# Nanobody substitutions against a bacterial DUF488 family protein

Target, a bacterial DUF488 family protein: MPESRIGLKRIYEPPDPSDGRRVLVDRLWPRGMTKAEAAVDEWAKDLAPSADLRRRYHGRPEDWEAFRALYRAELAGREGELDRLAALTREGPVTLLFASKNEARNNATVLKAVLEERLRGRGPAGA

Starting nanobody, numbered sequentially rather than by an antibody scheme: QVQLQESGGGLVQPGGSLRLSCAASGTIVSRNFMGWYRQAPGKERELVASIFSNGSIFYAESVEGRFTISRDNVKNTLYLQMNSLKPEDTAMYYCRDFNKESWGQGTQVTVSS

Here is the predicted structure of the unmutated complex.
Amino acid sequence: MPESRIGLKRIYEPPDPSDGRRVLVDRLWPRGMTKAEAAVDEWAKDLAPSADLRRRYHGRPEDWEAFRALYRAELAGREGELDRLAALTREGPVTLLFASKNEARNNATVLKAVLEERLRGRGPAGA
Amino acid sequence: QVQLQESGGGLVQPGGSLRLSCAASGTIVSRNFMGWYRQAPGKERELVASIFSNGSIFYAESVEGRFTISRDNVKNTLYLQMNSLKPEDTAMYYCRDFNKESWGQGTQVTVSS
Repeated sequence: MPESRIGLKRIYEPPDPSDGRRVLVDRLWPRGMTKAEAAVDEWAKDLAPSADLRRRYHGRPEDWEAFRALYRAELAGREGELDRLAALTREGPVTLLFASKNEARNNATVLKAVLEERLRGRGPAGA
Repeated sequence: QVQLQESGGGLVQPGGSLRLSCAASGTIVSRNFMGWYRQAPGKERELVASIFSNGSIFYAESVEGRFTISRDNVKNTLYLQMNSLKPEDTAMYYCRDFNKESWGQGTQVTVSS
């Protein structure tokens, strides 16, 4: 399955029909955005990093790898939600929405990688 | 190949303590990113404590100060010391080796009066 089926987009950028299903993956609703403006199809709070994890990672580059590992650990327990979201990507484009200004290193980038791994059946590859 | 076996669960009163163990084979606990999860009825698994190979530790806020994760490199075993237990701690507890992406079978902890 092509990786281009899962997009990443800051929630503050305008919605576009090419986004497909728009899924917000932040724990908190974006400041200054109405429901109509955000055009979010689903708010996946249970797939967002925990408050504890967000508090510990405040954008310090030295903490990125620990954040990534811990967030992946949190996601490993969310198998049902991950499977549901992965199933949506098989039906059409999904765009993960996030508020962070760091577009290269944020929760949505980690979640995208995890979803792509599940779609490829990555579980047995390490054996 | 990798086997993780949890033990030490049981029925305790609020305020009580339990020590969970996760005996491992086919993997080396001290070299891996290891963690404890819990799953209450009708919910997905929640990460409650983890320890990196370098010894750095993370706790969920709901258990911080009450639970202590540790490991015994000689016995190749991961531990979770649970103190001041509350009814909301009732769950099936699992250990996980993140490097091998392996789960244990779980051990039940029930906190009720």

All structures and binding effects here were predicted by computation, not measured.

## F33K/Y59W/E101H

For F33K/Y59W/E101H, the predicted binding verdict was strongly unfavorable, and the starting design remained the parent sequence. Binder F33, in CDR1, had packed against target A69, L70 and A73, while Y59 (CDR2) and E101 (CDR3) only grazed target D52 and R122, respectively. The mutant could not be placed reliably on the target, perhaps because charged lysine suited that nonpolar patch poorly.

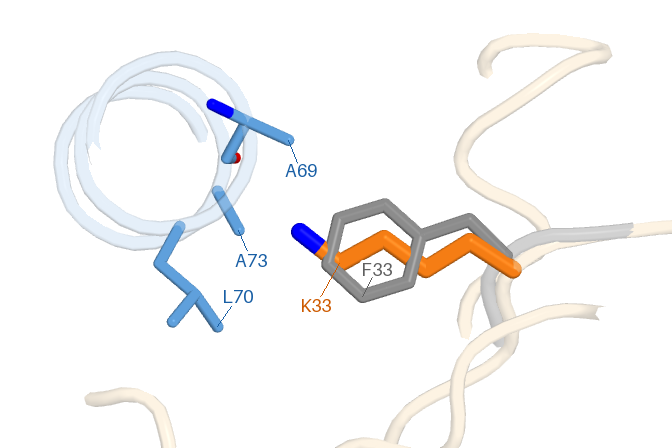
F33K overlaid on the parent pose near target A69, L70 and A73, with the old side chain gray, the new one orange and target residues blue. Dashes in these pictures mark polar contacts in a single prediction; a bond that most other predictions lack is treated as absent in the text.

## F98S

When introduced into the binder, F98S severely impaired predicted binding and was dropped. F98, in CDR3, had rested on target A73, and with serine no dependable binding mode emerged. That contact alone did not explain so large a loss.

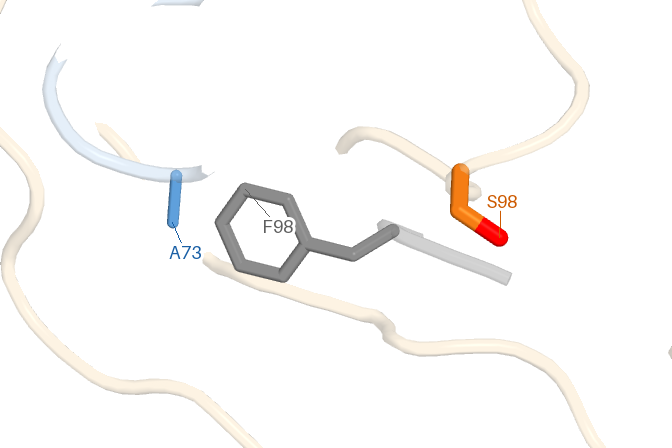
F98S beside target A73.

## F58L/Y59T/E101L

Introducing F58L/Y59T/E101L sharply lowered predicted affinity, leaving the parent sequence in place. Binder F58, in CDR2, had packed against target D52, R56 and L70, whereas Y59 and E101 were peripheral. The mutant's position was uncertain, and the three effects were entangled.

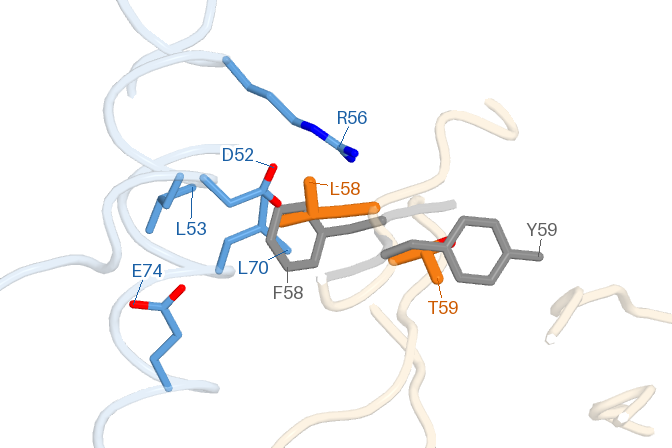
F58L and Y59T with target D52, L53, R56, L70 and E74.

## F58L

Applied alone, F58L was predicted to be highly detrimental and was discarded. No convincing complex formed, so this substitution could have accounted for the preceding loss. Leucine is hydrophobic but lacks the flat ring that probably let phenylalanine span target L70 and the side chains of D52 and R56.

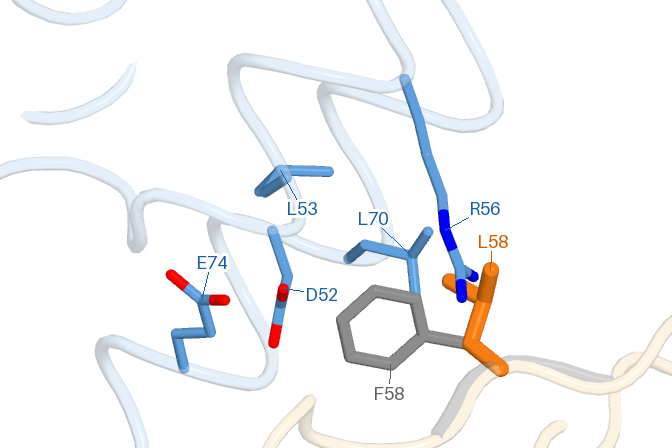
F58L overlaid on the parent pose near target D52, L53, R56, L70 and E74.

## F52Y/F58M

The computed verdict on F52Y/F58M was very unfavorable, and neither substitution was kept. Binder F52, in CDR2, had covered target A66, A69 and L70, sharing the leucine with F58. Adding a hydroxyl to one ring and replacing the other with a flexible chain may have disturbed this joint packing, as the mutant found no clear orientation.

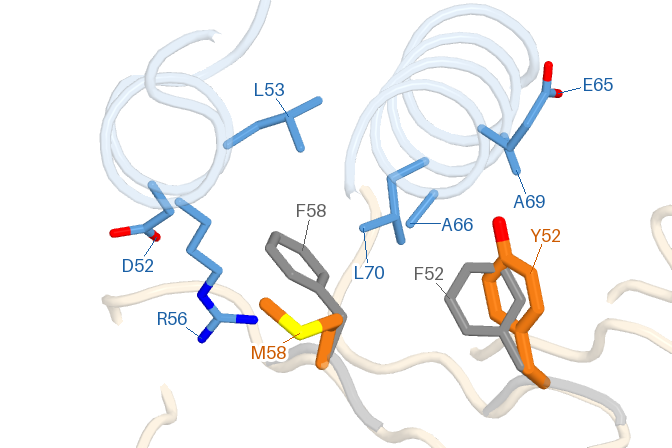
F52Y/F58M overlaid on the parent pose near target D52, R56, A66, A69 and L70.

## F52W/F58Y/F98L

In this binder, F52W/F58Y/F98L greatly weakened modelled binding and was set aside. The substitutions enlarged both CDR2 rings around target L70 and shrank the side chain on target A73. All three remained largely hydrophobic, yet the mutant lacked a credible placement, suggesting that shape also mattered.

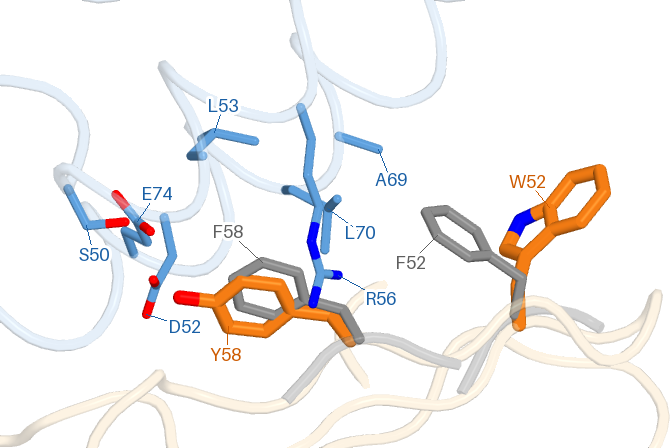
F52W and F58Y overlaid on the parent pose near target D52, R56, A69 and L70.

## F52M/F58Q

Introducing F52M/F58Q cut predicted affinity steeply, so the parent sequence stood. Both rings flanking target L70 gave way to flexible chains, one of them polar. The resulting geometry was unreliable, plausibly because neither reproduced a broad, rigid packing surface.

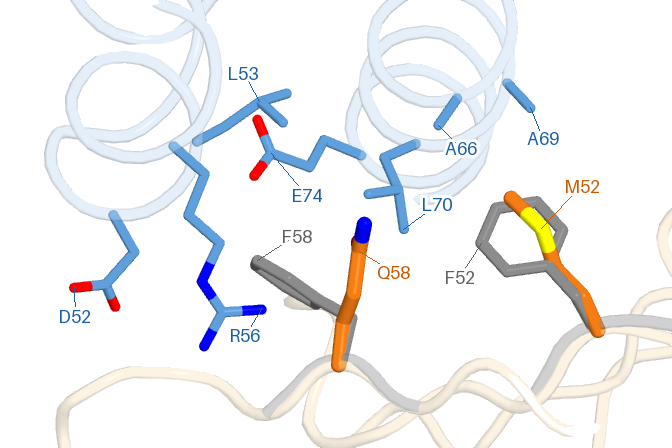
F52M/F58Q overlaid on the parent pose near target D52, R56, A66, A69 and L70.

## F33Y/F58W

F33Y/F58W was predicted to be very harmful to binding and was not retained. Aromatic rings were preserved at the positions facing target A69, L70 and A73 and target D52, R56 and L70, but the complex was poorly defined. Either the added hydroxyl or the larger indole may have fitted badly.

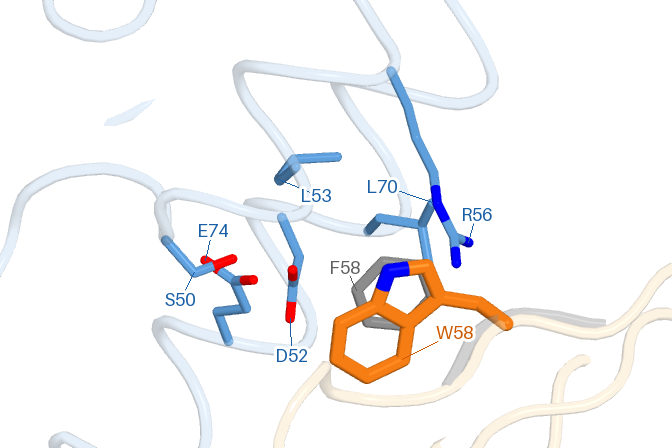
F58W overlaid on the parent pose near target D52, L53, R56 and L70.

## F33S

For F33S, the modelled verdict was heavily unfavorable, and F33 stayed. With this substitution alone, the binder no longer had a trustworthy pose. Serine was presumably too small and polar to cover target A69 and L70, pointing to a need for nonpolar bulk here.

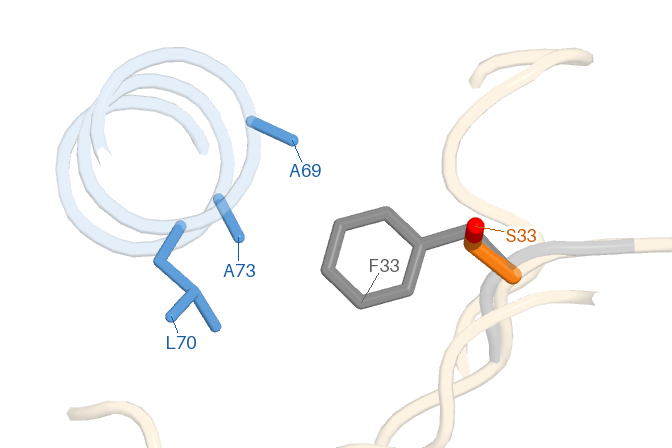
F33S overlaid on the parent pose near target A69, L70 and A73.

## F58G/R96L

Once introduced, F58G/R96L badly impaired predicted binding and was rejected. Glycine removed the whole side chain that had met target D52, R56 and L70, while binder R96, in CDR3, had only brushed target A76. The mutant could not be positioned with confidence. The missing ring was the likelier cause, although it was not isolated.

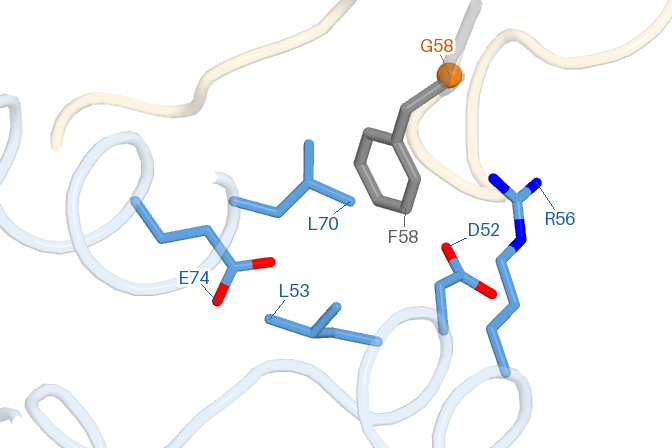
F58G overlaid on the parent pose near target D52, L53, R56, L70 and E74.

## F52W/I57E/F58Q

Introducing F52W/I57E/F58Q greatly reduced expected affinity, and the parent sequence was unchanged. Binder I57, in CDR2, had lightly touched target R56, so glutamate could in principle have paired with it. However, both rings on target L70 were replaced as well, and no reliable complex emerged to show such a pair.

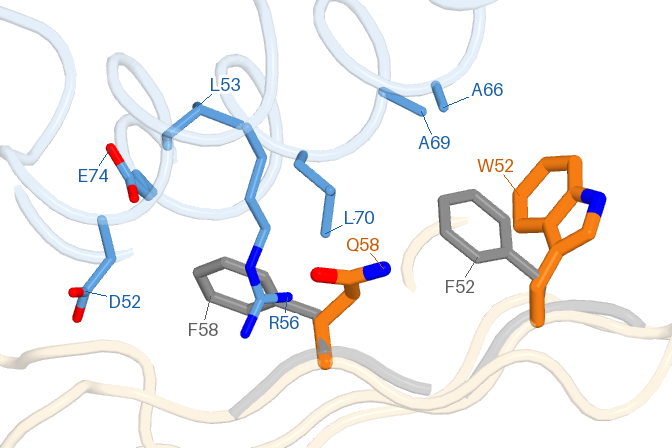
F52W and F58Q overlaid on the parent pose near target D52, R56, A66, A69 and L70.

## F52Y

Applied by itself, F52Y was predicted to be severely detrimental and was abandoned. One added hydroxyl was enough to leave the binding mode unresolved. The surface formed by target A66, A69 and L70 may have offered it neither room nor a hydrogen-bond partner.

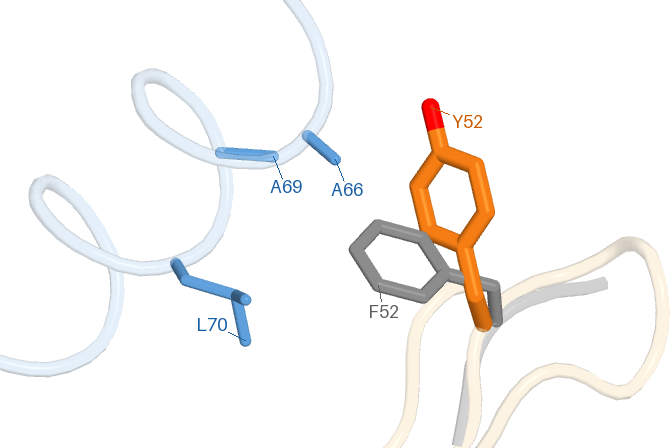
F52Y overlaid on the parent pose near target A66, A69 and L70.

## F52L/R96N

For F52L/R96N, the predicted verdict was deeply unfavorable, and both were dropped. Leucine offered less surface to target A66, A69 and L70, and asparagine shortened the side chain near target A76. The mutant had no convincing placement, and either substitution could have been responsible.

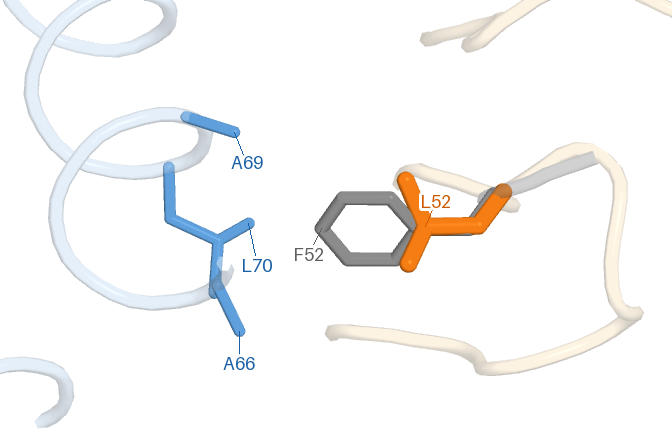
F52L overlaid on the parent pose near target A66, A69 and L70.

## S50A/Y59D/E101K

When introduced together, S50A/Y59D/E101K improved predicted binding, and this mutant became the parent sequence. Binder position 50, in CDR2, still only grazed target L70, now without a hydroxyl. The faint contact at position 59 moved from target D52 to R56, and K101 had no lasting contact where E101 had brushed target R122. An aspartate near the target's arginine may have helped, but no substitution could be credited individually.

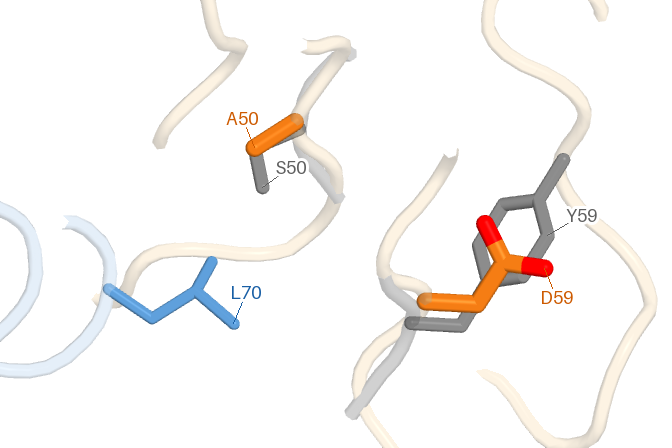
S50A and Y59D with target L70.

## F58W/D59Y/F98S

Introducing F58W/D59Y/F98S into the new parent sequence drastically lowered predicted affinity, so none was carried forward. The mutant enlarged the ring on target D52, R56 and L70, removed the acid near R56, and repeated the serine substitution at the position facing target A73. Its orientation was uncertain, and F98S had already been damaging alone in the starting design.

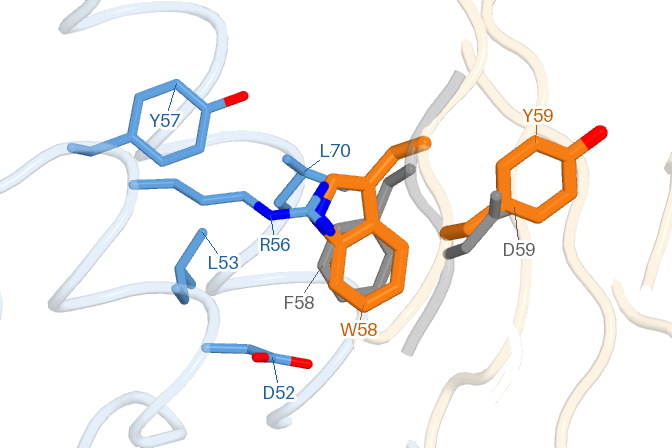
F58W and D59Y with target D52, L53, R56, Y57 and L70.

## R31S/F98N

Applied to this binder, R31S/F98N was predicted to be beneficial and gave the next parent sequence. Binder position 31, in CDR1, had no persistent target contact before or after, and N98 gave up the packing on target A73. Binder R96 settled against target A76, while framework E44 lost its hydrogen bonds to the backbone of target E79, G80 and E81. These contacts explained neither the gain nor the contrast with F98S, but the ring at 98 was evidently dispensable in this background.

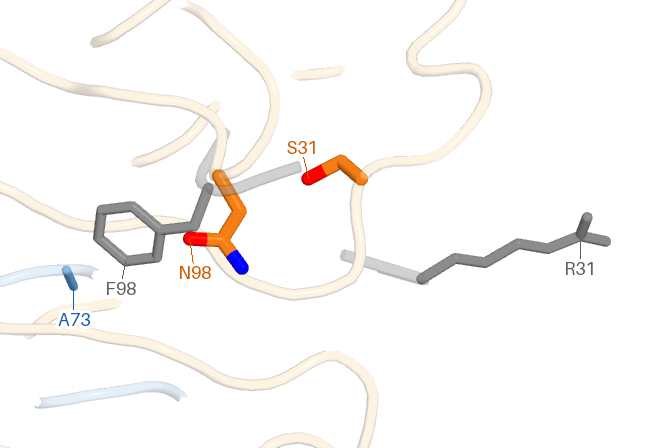
R31S/F98N with target A73.

## F33L

For F33L, the computed verdict was favorable, and it joined the parent sequence. Leucine kept the packing on target A69 and L70 but no longer packed on A73. Binder E44 regained hydrogen bonds to the backbone of target E79 and G80, and binder F52 renewed its packing on A69. Unlike serine, leucine preserved nonpolar bulk, and its smaller size may have let the binder seat better.

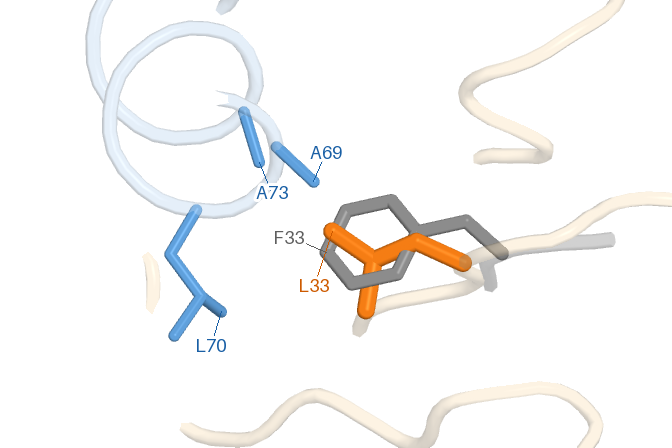
F33L beside target A69, L70 and A73.

## R96W/N98I

When introduced into that sequence, R96W/N98I strongly impaired predicted binding and was not adopted. Binder W96 packed on target A73 as well as A76, which arginine had already reached. I98 grazed only target A69, whereas N98 had also brushed R72 and A73. The extra hydrophobic packing brought no net benefit, and the contacts did not account for the loss.

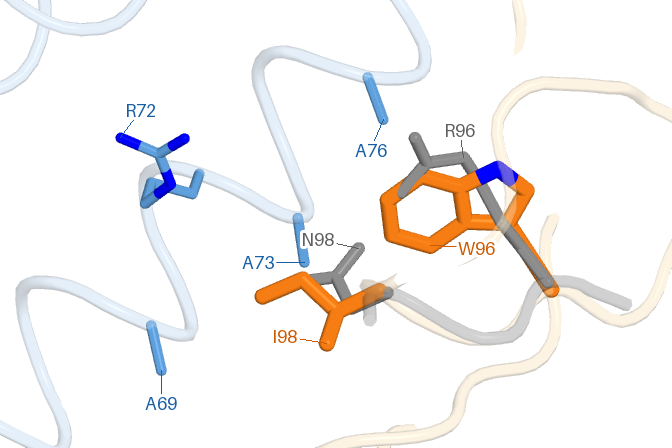
R96W/N98I with target A69, R72, A73 and A76.

## R31S/F33L/S50A/Y59D/F98N/E101K

The best design carried these substitutions, with a confidently modelled interface and far better predicted binding than the start.

Final sequence: QVQLQESGGGLVQPGGSLRLSCAASGTIVSSNLMGWYRQAPGKERELVAAIFSNGSIFDAESVEGRFTISRDNVKNTLYLQMNSLKPEDTAMYYCRDNNKKSWGQGTQVTVSS

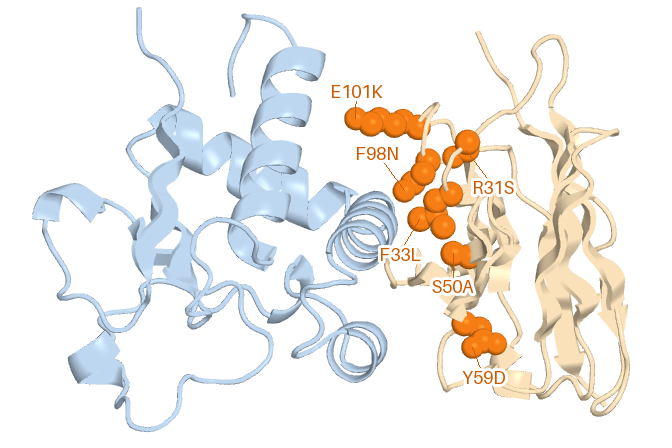
The final complex, with the target pale blue, the binder pale orange and side chains differing from the start as orange spheres.

## What the predictions favored

The predictions favored a nonpolar cluster around target L70. Binder L33 covered target A69 and L70, F52 covered A66, A69 and L70, and F58 covered D52, L53, R56 and L70. Phenylalanine was preferred at 52 and 58: every mutant replacing either fared far worse, although only F52Y and F58L were tested alone. Position 33 favored a medium-sized hydrophobic side chain.

Beside this cluster, acidic binder residues met target arginines. In the final model, D59 formed a salt bridge and a backbone hydrogen bond with target R56, and E61 paired with target R55 despite lying near the like-charged D52.

The framework supplied much of the remaining interface. Binder Y37, E44 and R45 hydrogen-bonded to the target backbone at A73, E79/G80 and G77, respectively. R45 also formed a salt bridge with target E79, L47 packed on target E74, and W103 lay against target A76 and G77. None of these framework residues was varied, so their preferences remained untested.

In CDR3, the best model had R96 on target A76 and asparagine at 98. The predictions argued against making that pair hydrophobic with R96W/N98I, against serine at 33 or 98, and against treating similar side chains as interchangeable with F52 or F58.